Designing a minibinder against a MOSC domain-containing protein

A glutamate on a short helix marked the middle of the site on the target, a MOSC domain-containing protein. Despite its charge, it was surrounded by alanine, isoleucine, tyrosine and leucine from the starting design, a 65-residue minibinder. All structures and binding effects described here were computed, and none was measured.

Target sequence: MTDGTVVALSRSSTHTFRKDRKEELQFTEGHGIEGDAHAGKKVKHRSRVKKDPNAPNLRQVHLIHEELFHFLSSEYNISVQPGFMGENVTTAGIDLLELPTGAILKLGNEVTIQVTGLRNPCNQLNSIDPTLMSRVLQKQDDGSIIRLAGIMAIVLKGGKVQVNDYVSVELPEGPHNPLKPV

Starting binder: MKKELIKKLSSDDAEAFLYRKGDGYLLKLIIGDRTKYVEIKYPSMNAIKIYFRLFGIDYKALKER

That glutamate was target E67. The binder met the site with its helix, its fourth strand and the loop between them. Each variant was made from the running best, initially the starting design, and mutations always refer to the binder.

Variant 1. Y37V replaced a fourth-strand tyrosine that only grazed target S74. Where this mutation was made, predicted affinity was preserved, and the starting design stayed the running best. The valine made no steady contact, while binder Y51 gained a hydrogen bond to target H70. The ring at position 37 probably contributed little.

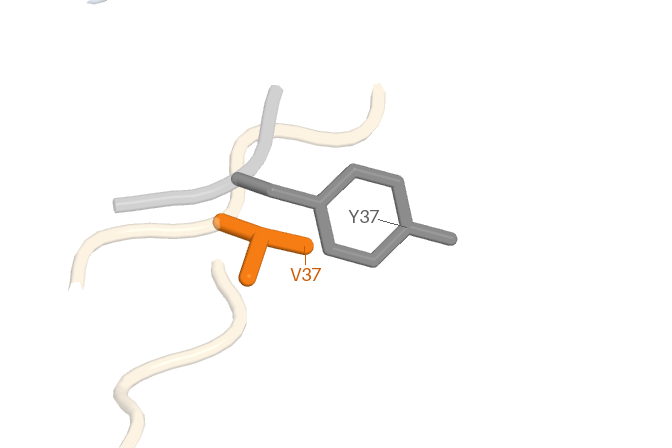
Y37V, with the old side chain gray and the new one orange; target residues, blue in the close-ups, are too distant to appear here. Only one of the repeated predictions is pictured each time, with dashes for its possible hydrogen bonds; the text counts only contacts that most of the models share.

Variant 2. K36Y/I50L/L54M changed a strand lysine salt-bridged to target E75 and two helix residues. Binder I50 had rested against target H65, E67, G93, I94 and D95, and binder L54 against target E67, L68, F71 and L148. In this binder, the mutations sharply reduced predicted binding. No reliable bound arrangement emerged. Both helix positions stayed hydrophobic, so shape may have mattered, but the three effects could not be separated.

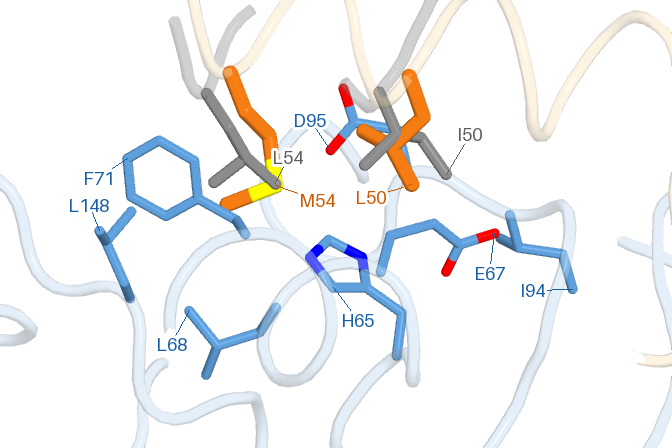
I50L and L54M among target H65, E67, L68, F71, I94, D95 and L148.

Variant 3. K36H/Y42L/R53Y replaced the same lysine, a loop tyrosine lying on target V7 and A92, and a helix arginine salt-bridged to target D95 and E98. The variant's computed affinity was far lower than that of the running best. It could not be placed on the target with confidence, plausibly because three target carboxylates had lost their positive partners at once.

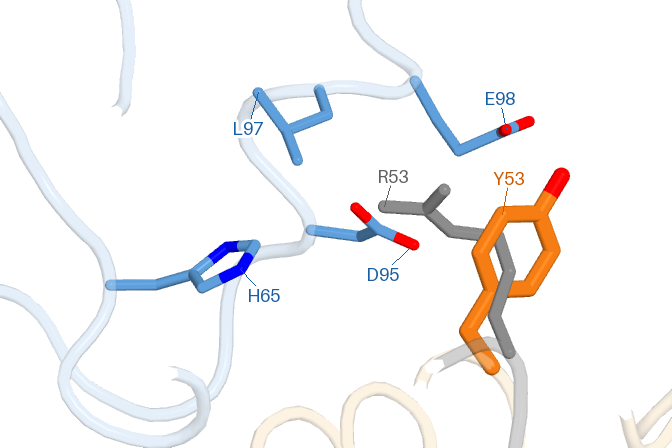
R53Y laid onto the earlier design's pose, near target H65, D95, L97 and E98.

Variant 4. F55Y added a hydroxyl to a helix ring that leaned on target F71 and E75. The predicted change in binding was negligible, and the mutation was not kept. The tyrosine retained both contacts and hydrogen-bonded to target E75. Packing shifted elsewhere, and binder R53 lost its salt bridge to target E98, so gains and losses may have cancelled.

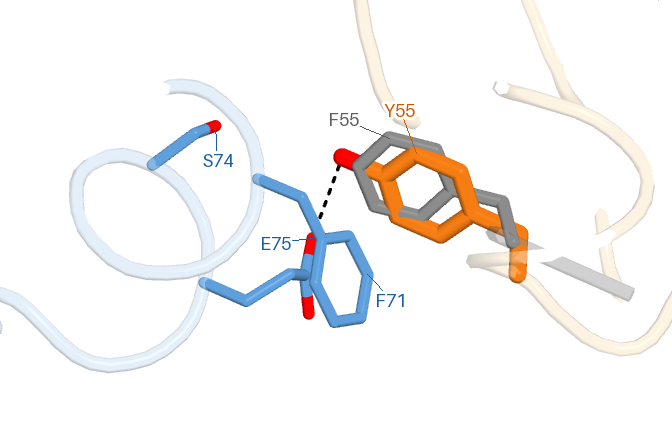
F55Y beside target F71, S74 and E75.

Variant 5. Y42D put a small acid in place of the loop tyrosine that touched target V7 and A92. The modelled interface was likely better than that of the running best, and Y42D was carried forward. Binder K36 and V38 gained packing against target E75 and S74 respectively, while binder A47 eased off target E67. The aspartate itself lay near the like charge of target E67, normally a penalty, so the contacts did not readily explain the gain.

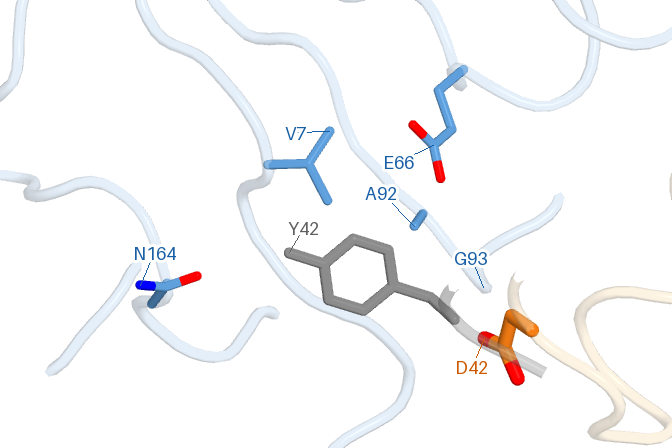
Y42D with target V7, E66, A92, G93 and N164.

Variant 6. K36V removed the lysine that now both packed against target E75 and paired with its charge. With valine there, predicted affinity held steady, and the running best was unchanged. The valine only brushed target S74 and E75, but binder R34 took over the salt bridge and binder Y37 formed a backbone hydrogen bond to target S74. These contacts probably compensated for the lysine.

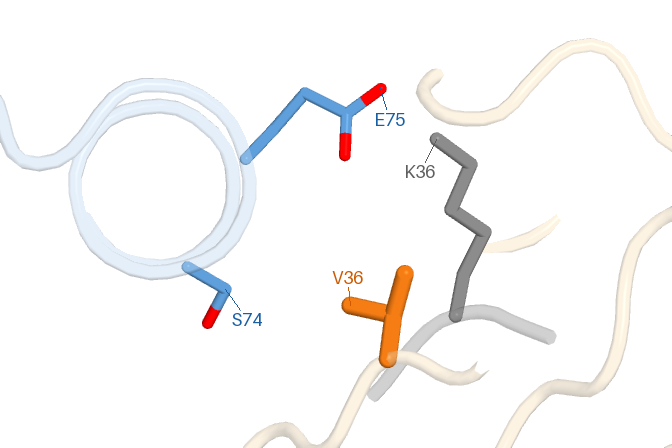
K36V next to target S74 and E75.

Variant 7. I50Q placed an amide where isoleucine had nestled among target H65, E67, G93, I94 and D95. This single mutation greatly reduced predicted binding, leaving no dependable pose. Although several of those neighbours were polar, their carbon atoms likely formed a seat for a branched hydrocarbon, where glutamine would shed water without finding good hydrogen-bond partners.

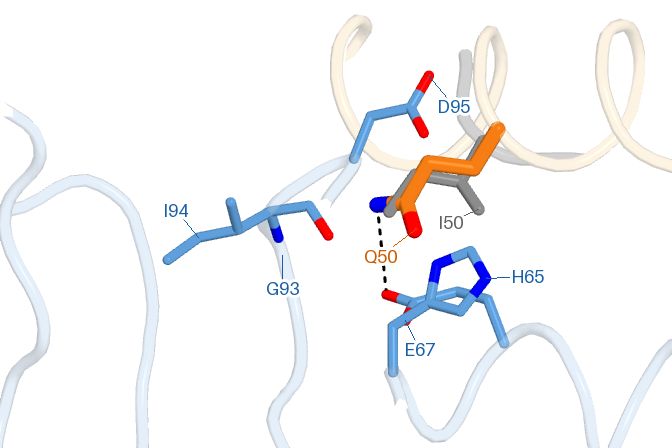
I50Q amid target H65, E67, G93, I94 and D95.

Variant 8. E39Q/D42M/L54H altered a strand glutamate that skimmed target H70 and S74, the loop aspartate near target E67, and the leucine against target E67, L68, F71 and L148. Expected affinity was lower than for the running best. Binder Q39 and M42 had no lasting contacts. The histidine hydrogen-bonded to target H65 and kept F71 and L148, but lost E67 and L68. A polar ring may have suited this largely hydrophobic patch poorly, though losing the aspartate could also have mattered.

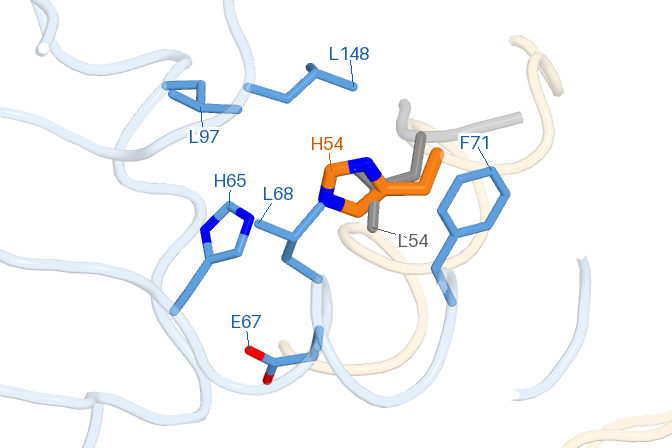
L54H with target H65, E67, L68, F71, L97 and L148.

Variant 9. E39N/Y51N/R53Y changed that glutamate, a helix tyrosine lying against target E67 and H70, and the arginine that bridged target D95 and E98 and touched L97. The computed change in binding was a large decrease. No convincing complex formed in the model, perhaps because the helix lost aromatic packing and charge pairing together.

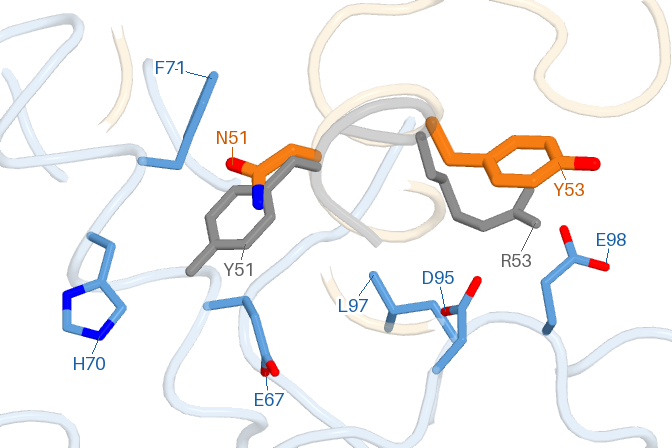
R53Y and Y51N laid onto the earlier design's pose, near target E67, H70, D95 and E98.

Variant 10. L5F/K41T/A47S replaced a first-strand leucine and a loop lysine, neither in steady contact with the target, and a helix alanine that lightly touched target E67 and G93. The predicted interface was far better than that of the running best, and all three mutations were kept. Binder T41 hydrogen-bonded to target E66 and H70, and binder S47 both packed against target E67 and hydrogen-bonded to it. Binder D42 and N46 also settled onto target A92 and G93 respectively, while binder R53 lost its packing against target D95 but kept the salt bridge. Small hydroxyl side chains plausibly satisfied the target's glutamates without crowding them, although no mutation was tested alone.

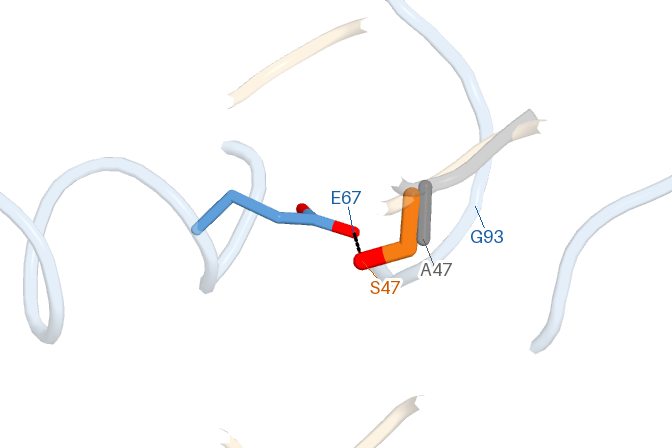
A47S beside target E67 and G93.

Variant 11. E39N/Y51Q/R53K exchanged the glutamate grazing target H70, the tyrosine on target E67 and H70, and the arginine paired with target D95 and E98. Where these mutations were made, predicted affinity fell steeply, and the binder's placement became uncertain. A positive charge at position 53 was thus not enough in this combination. Lysine may have spanned two acids less well than arginine, or the missing tyrosine may have dominated.

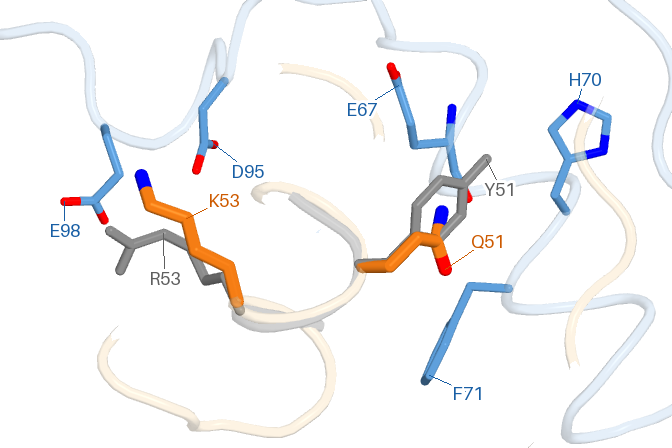
R53K and Y51Q laid onto the earlier design's pose, near target E67, H70, D95 and E98.

Variant 12. Y37A/S47G/Y51R replaced the tyrosine brushing target S74, the serine bonded to target E67, and the tyrosine against target E67 and H70. Together they strongly reduced modelled binding, and no trustworthy pose was found. Two partners of target E67 had changed at once, and the flexibility of glycine may also have loosened the binder's helix.

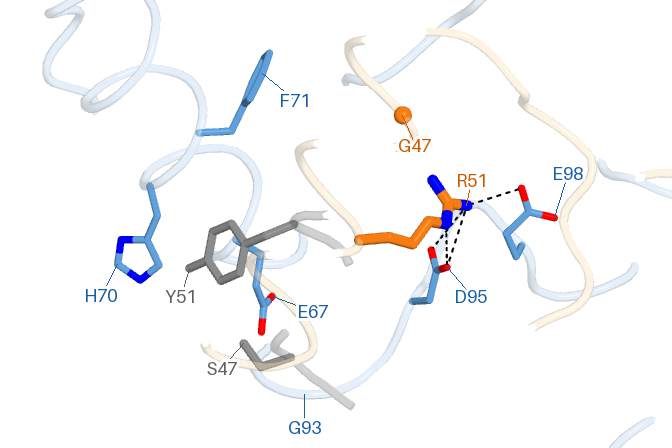
Y51R and S47G with target E67, H70, F71, G93, D95 and E98.

Variant 13. T41S/Y51S/R53F changed the threonine bonded to target E66 and H70, the tyrosine covering target E67 and H70, and the arginine bridging target D95 and E98. Against the running best, computed affinity was far lower. Binder S41 kept only the bond to target E66, binder S51 scarcely reached target E67, and binder F53 merely grazed target L148. All three positions lost contacts, so the cost may have been shared.

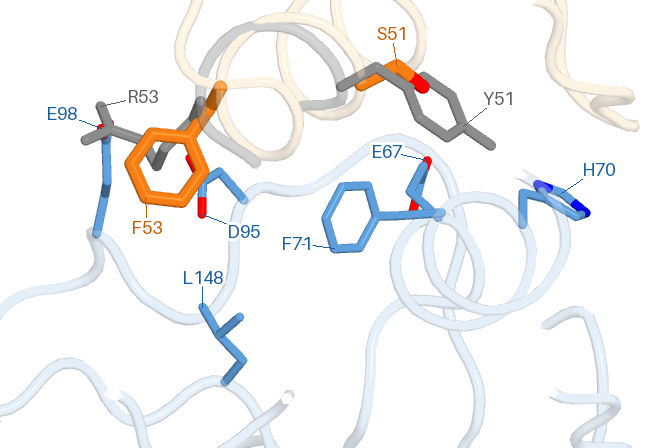
R53F and Y51S with target E67, H70, F71, D95, E98 and L148.

Variant 14. K36R/Y51N/R53Y swapped the lysine paired with target E75, along with the same helix tyrosine and arginine. The predicted effect on binding was a large decrease, with no well-defined bound position. Position 36 stayed positive and had tolerated valine, which made the two helix mutations the likelier cause.

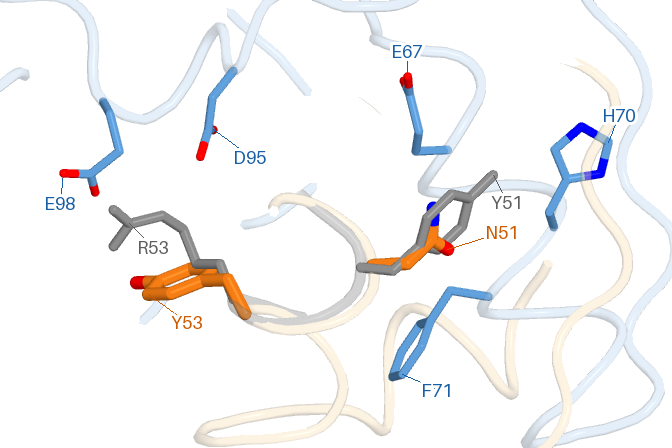
R53Y and Y51N laid onto the earlier design's pose, beside target E67, H70, F71, D95 and E98.

Variant 15. Y37L/E39A/R53N changed two strand residues in glancing contact with target S74 and H70, plus the arginine held by target D95 and E98. The modelled interface was far worse than that of the running best. The binder shifted: its N53 hydrogen-bonded to target Q114 and lay against target L156, while neither new strand residue made steady contact. The arginine's salt bridges had perhaps helped fix the binder's position.

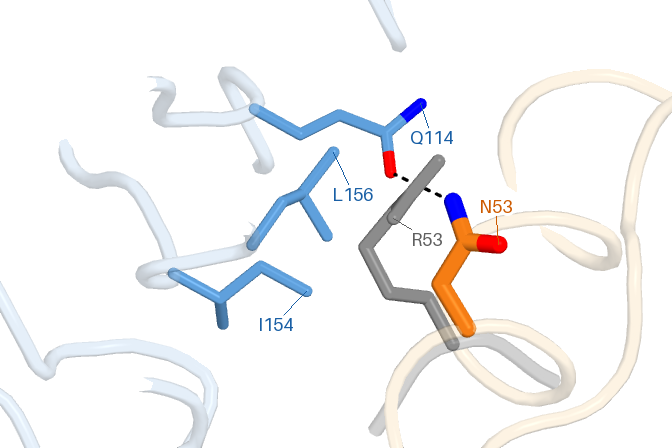
R53N with the old binder laid onto the variant's pose, near target Q114, I154 and L156.

Variant 16. R20K/K36V/Y59P replaced a second-strand arginine without steady target contact, the lysine paired with target E75, and a loop tyrosine skimming target D95 and E98. With these mutations, predicted affinity climbed, and the variant became the running best. Binder K20 and P59 made no lasting contact, and binder V36 only grazed target S74. As in variant 6, binder R34 bridged to target E75 and binder Y37 made a backbone hydrogen bond to target S74, but now binder E39 added another to target H70. Closer seating of the strand may have helped. Since K36V alone had been neutral in an earlier design, it could not take sole credit.

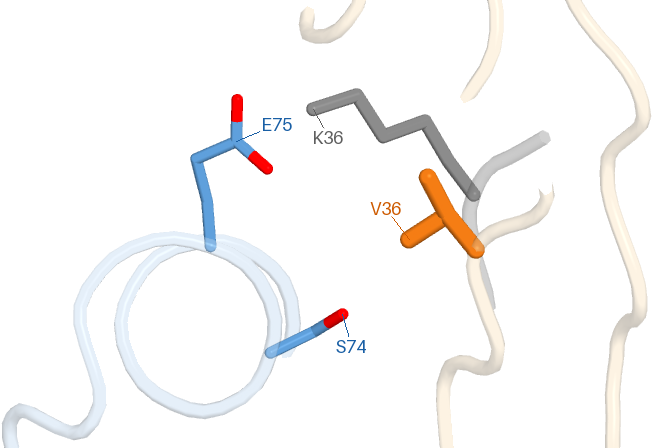
K36V beside target S74 and E75.

Variant 17. R53Y changed only the arginine that bridged target D95 and E98. In this binder, it severely reduced predicted binding, and no credible pose remained. A neutral ring presumably could not replace a guanidinium group between two carboxylates. This mutation alone might have accounted for variants 3, 9 and 14.

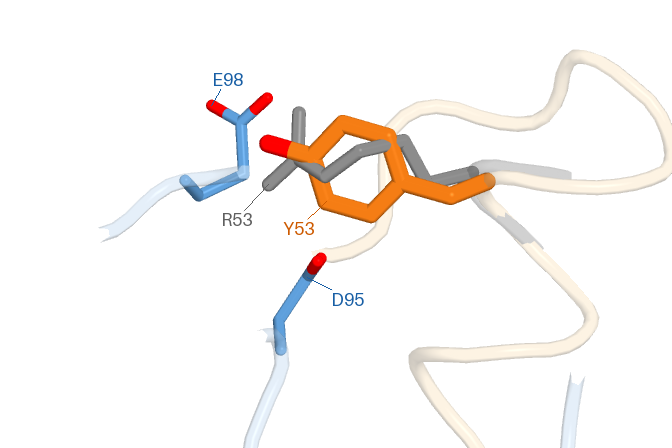
R53Y laid onto the earlier design's pose, near target D95 and E98.

Variant 18. R65Q replaced the binder's C-terminal arginine, which had no steady target contact. Expected affinity was similar to that of the running best, and the mutation was not kept. The glutamine likewise found no partner, as would suit a position outside the interface.

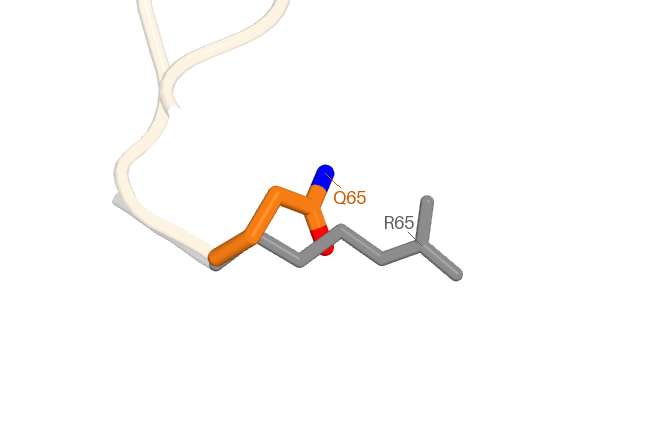
R65Q, with no target residue close enough to be drawn.

The overall best was variant 16, carrying L5F/R20K/K36V/K41T/Y42D/A47S/Y59P. Its interface was modelled with confidence, and its predicted binding was far better than that of the start.

Final binder: MKKEFIKKLSSDDAEAFLYKKGDGYLLKLIIGDRTVYVEITDPSMNSIKIYFRLFGIDPKALKER

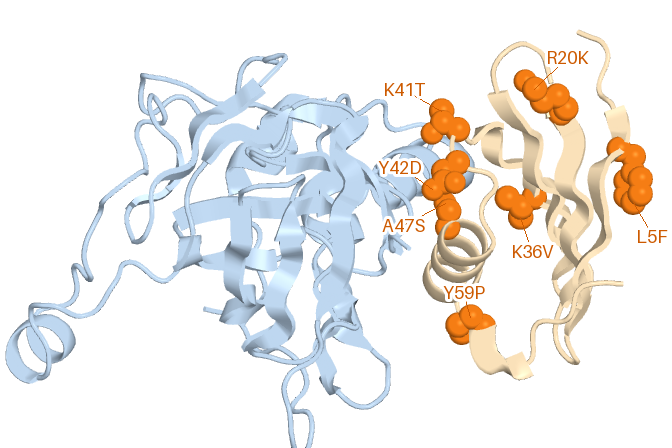
The whole final complex, with the target pale blue, the binder pale orange and the side chains that differ from the start as orange spheres.

The predictions favored a binder helix with a branched hydrophobic I50 seated by target H65, E67 and G93 to D95, and with R53 pairing with target D95 and E98. Single mutations supported both choices. They also favored an aromatic Y51 against target E67 and H70 and an aliphatic L54 by target L68, F71 and L148, although those binder positions were only changed in combinations. Binder position 55 accepted phenylalanine or tyrosine.

Around this core, the favored binder offered the small hydroxyl side chains T41 and S47 to target E66 and E67, and had aspartate rather than tyrosine at position 42. Its fourth strand made backbone hydrogen bonds to target H70 and S74, packed V38 against them, and supplied a positive partner for target E75. The predictions argued against a polar amide at binder position 50 and against giving up the arginine at 53, and, less certainly, against polar or charged replacements at 51 and 54.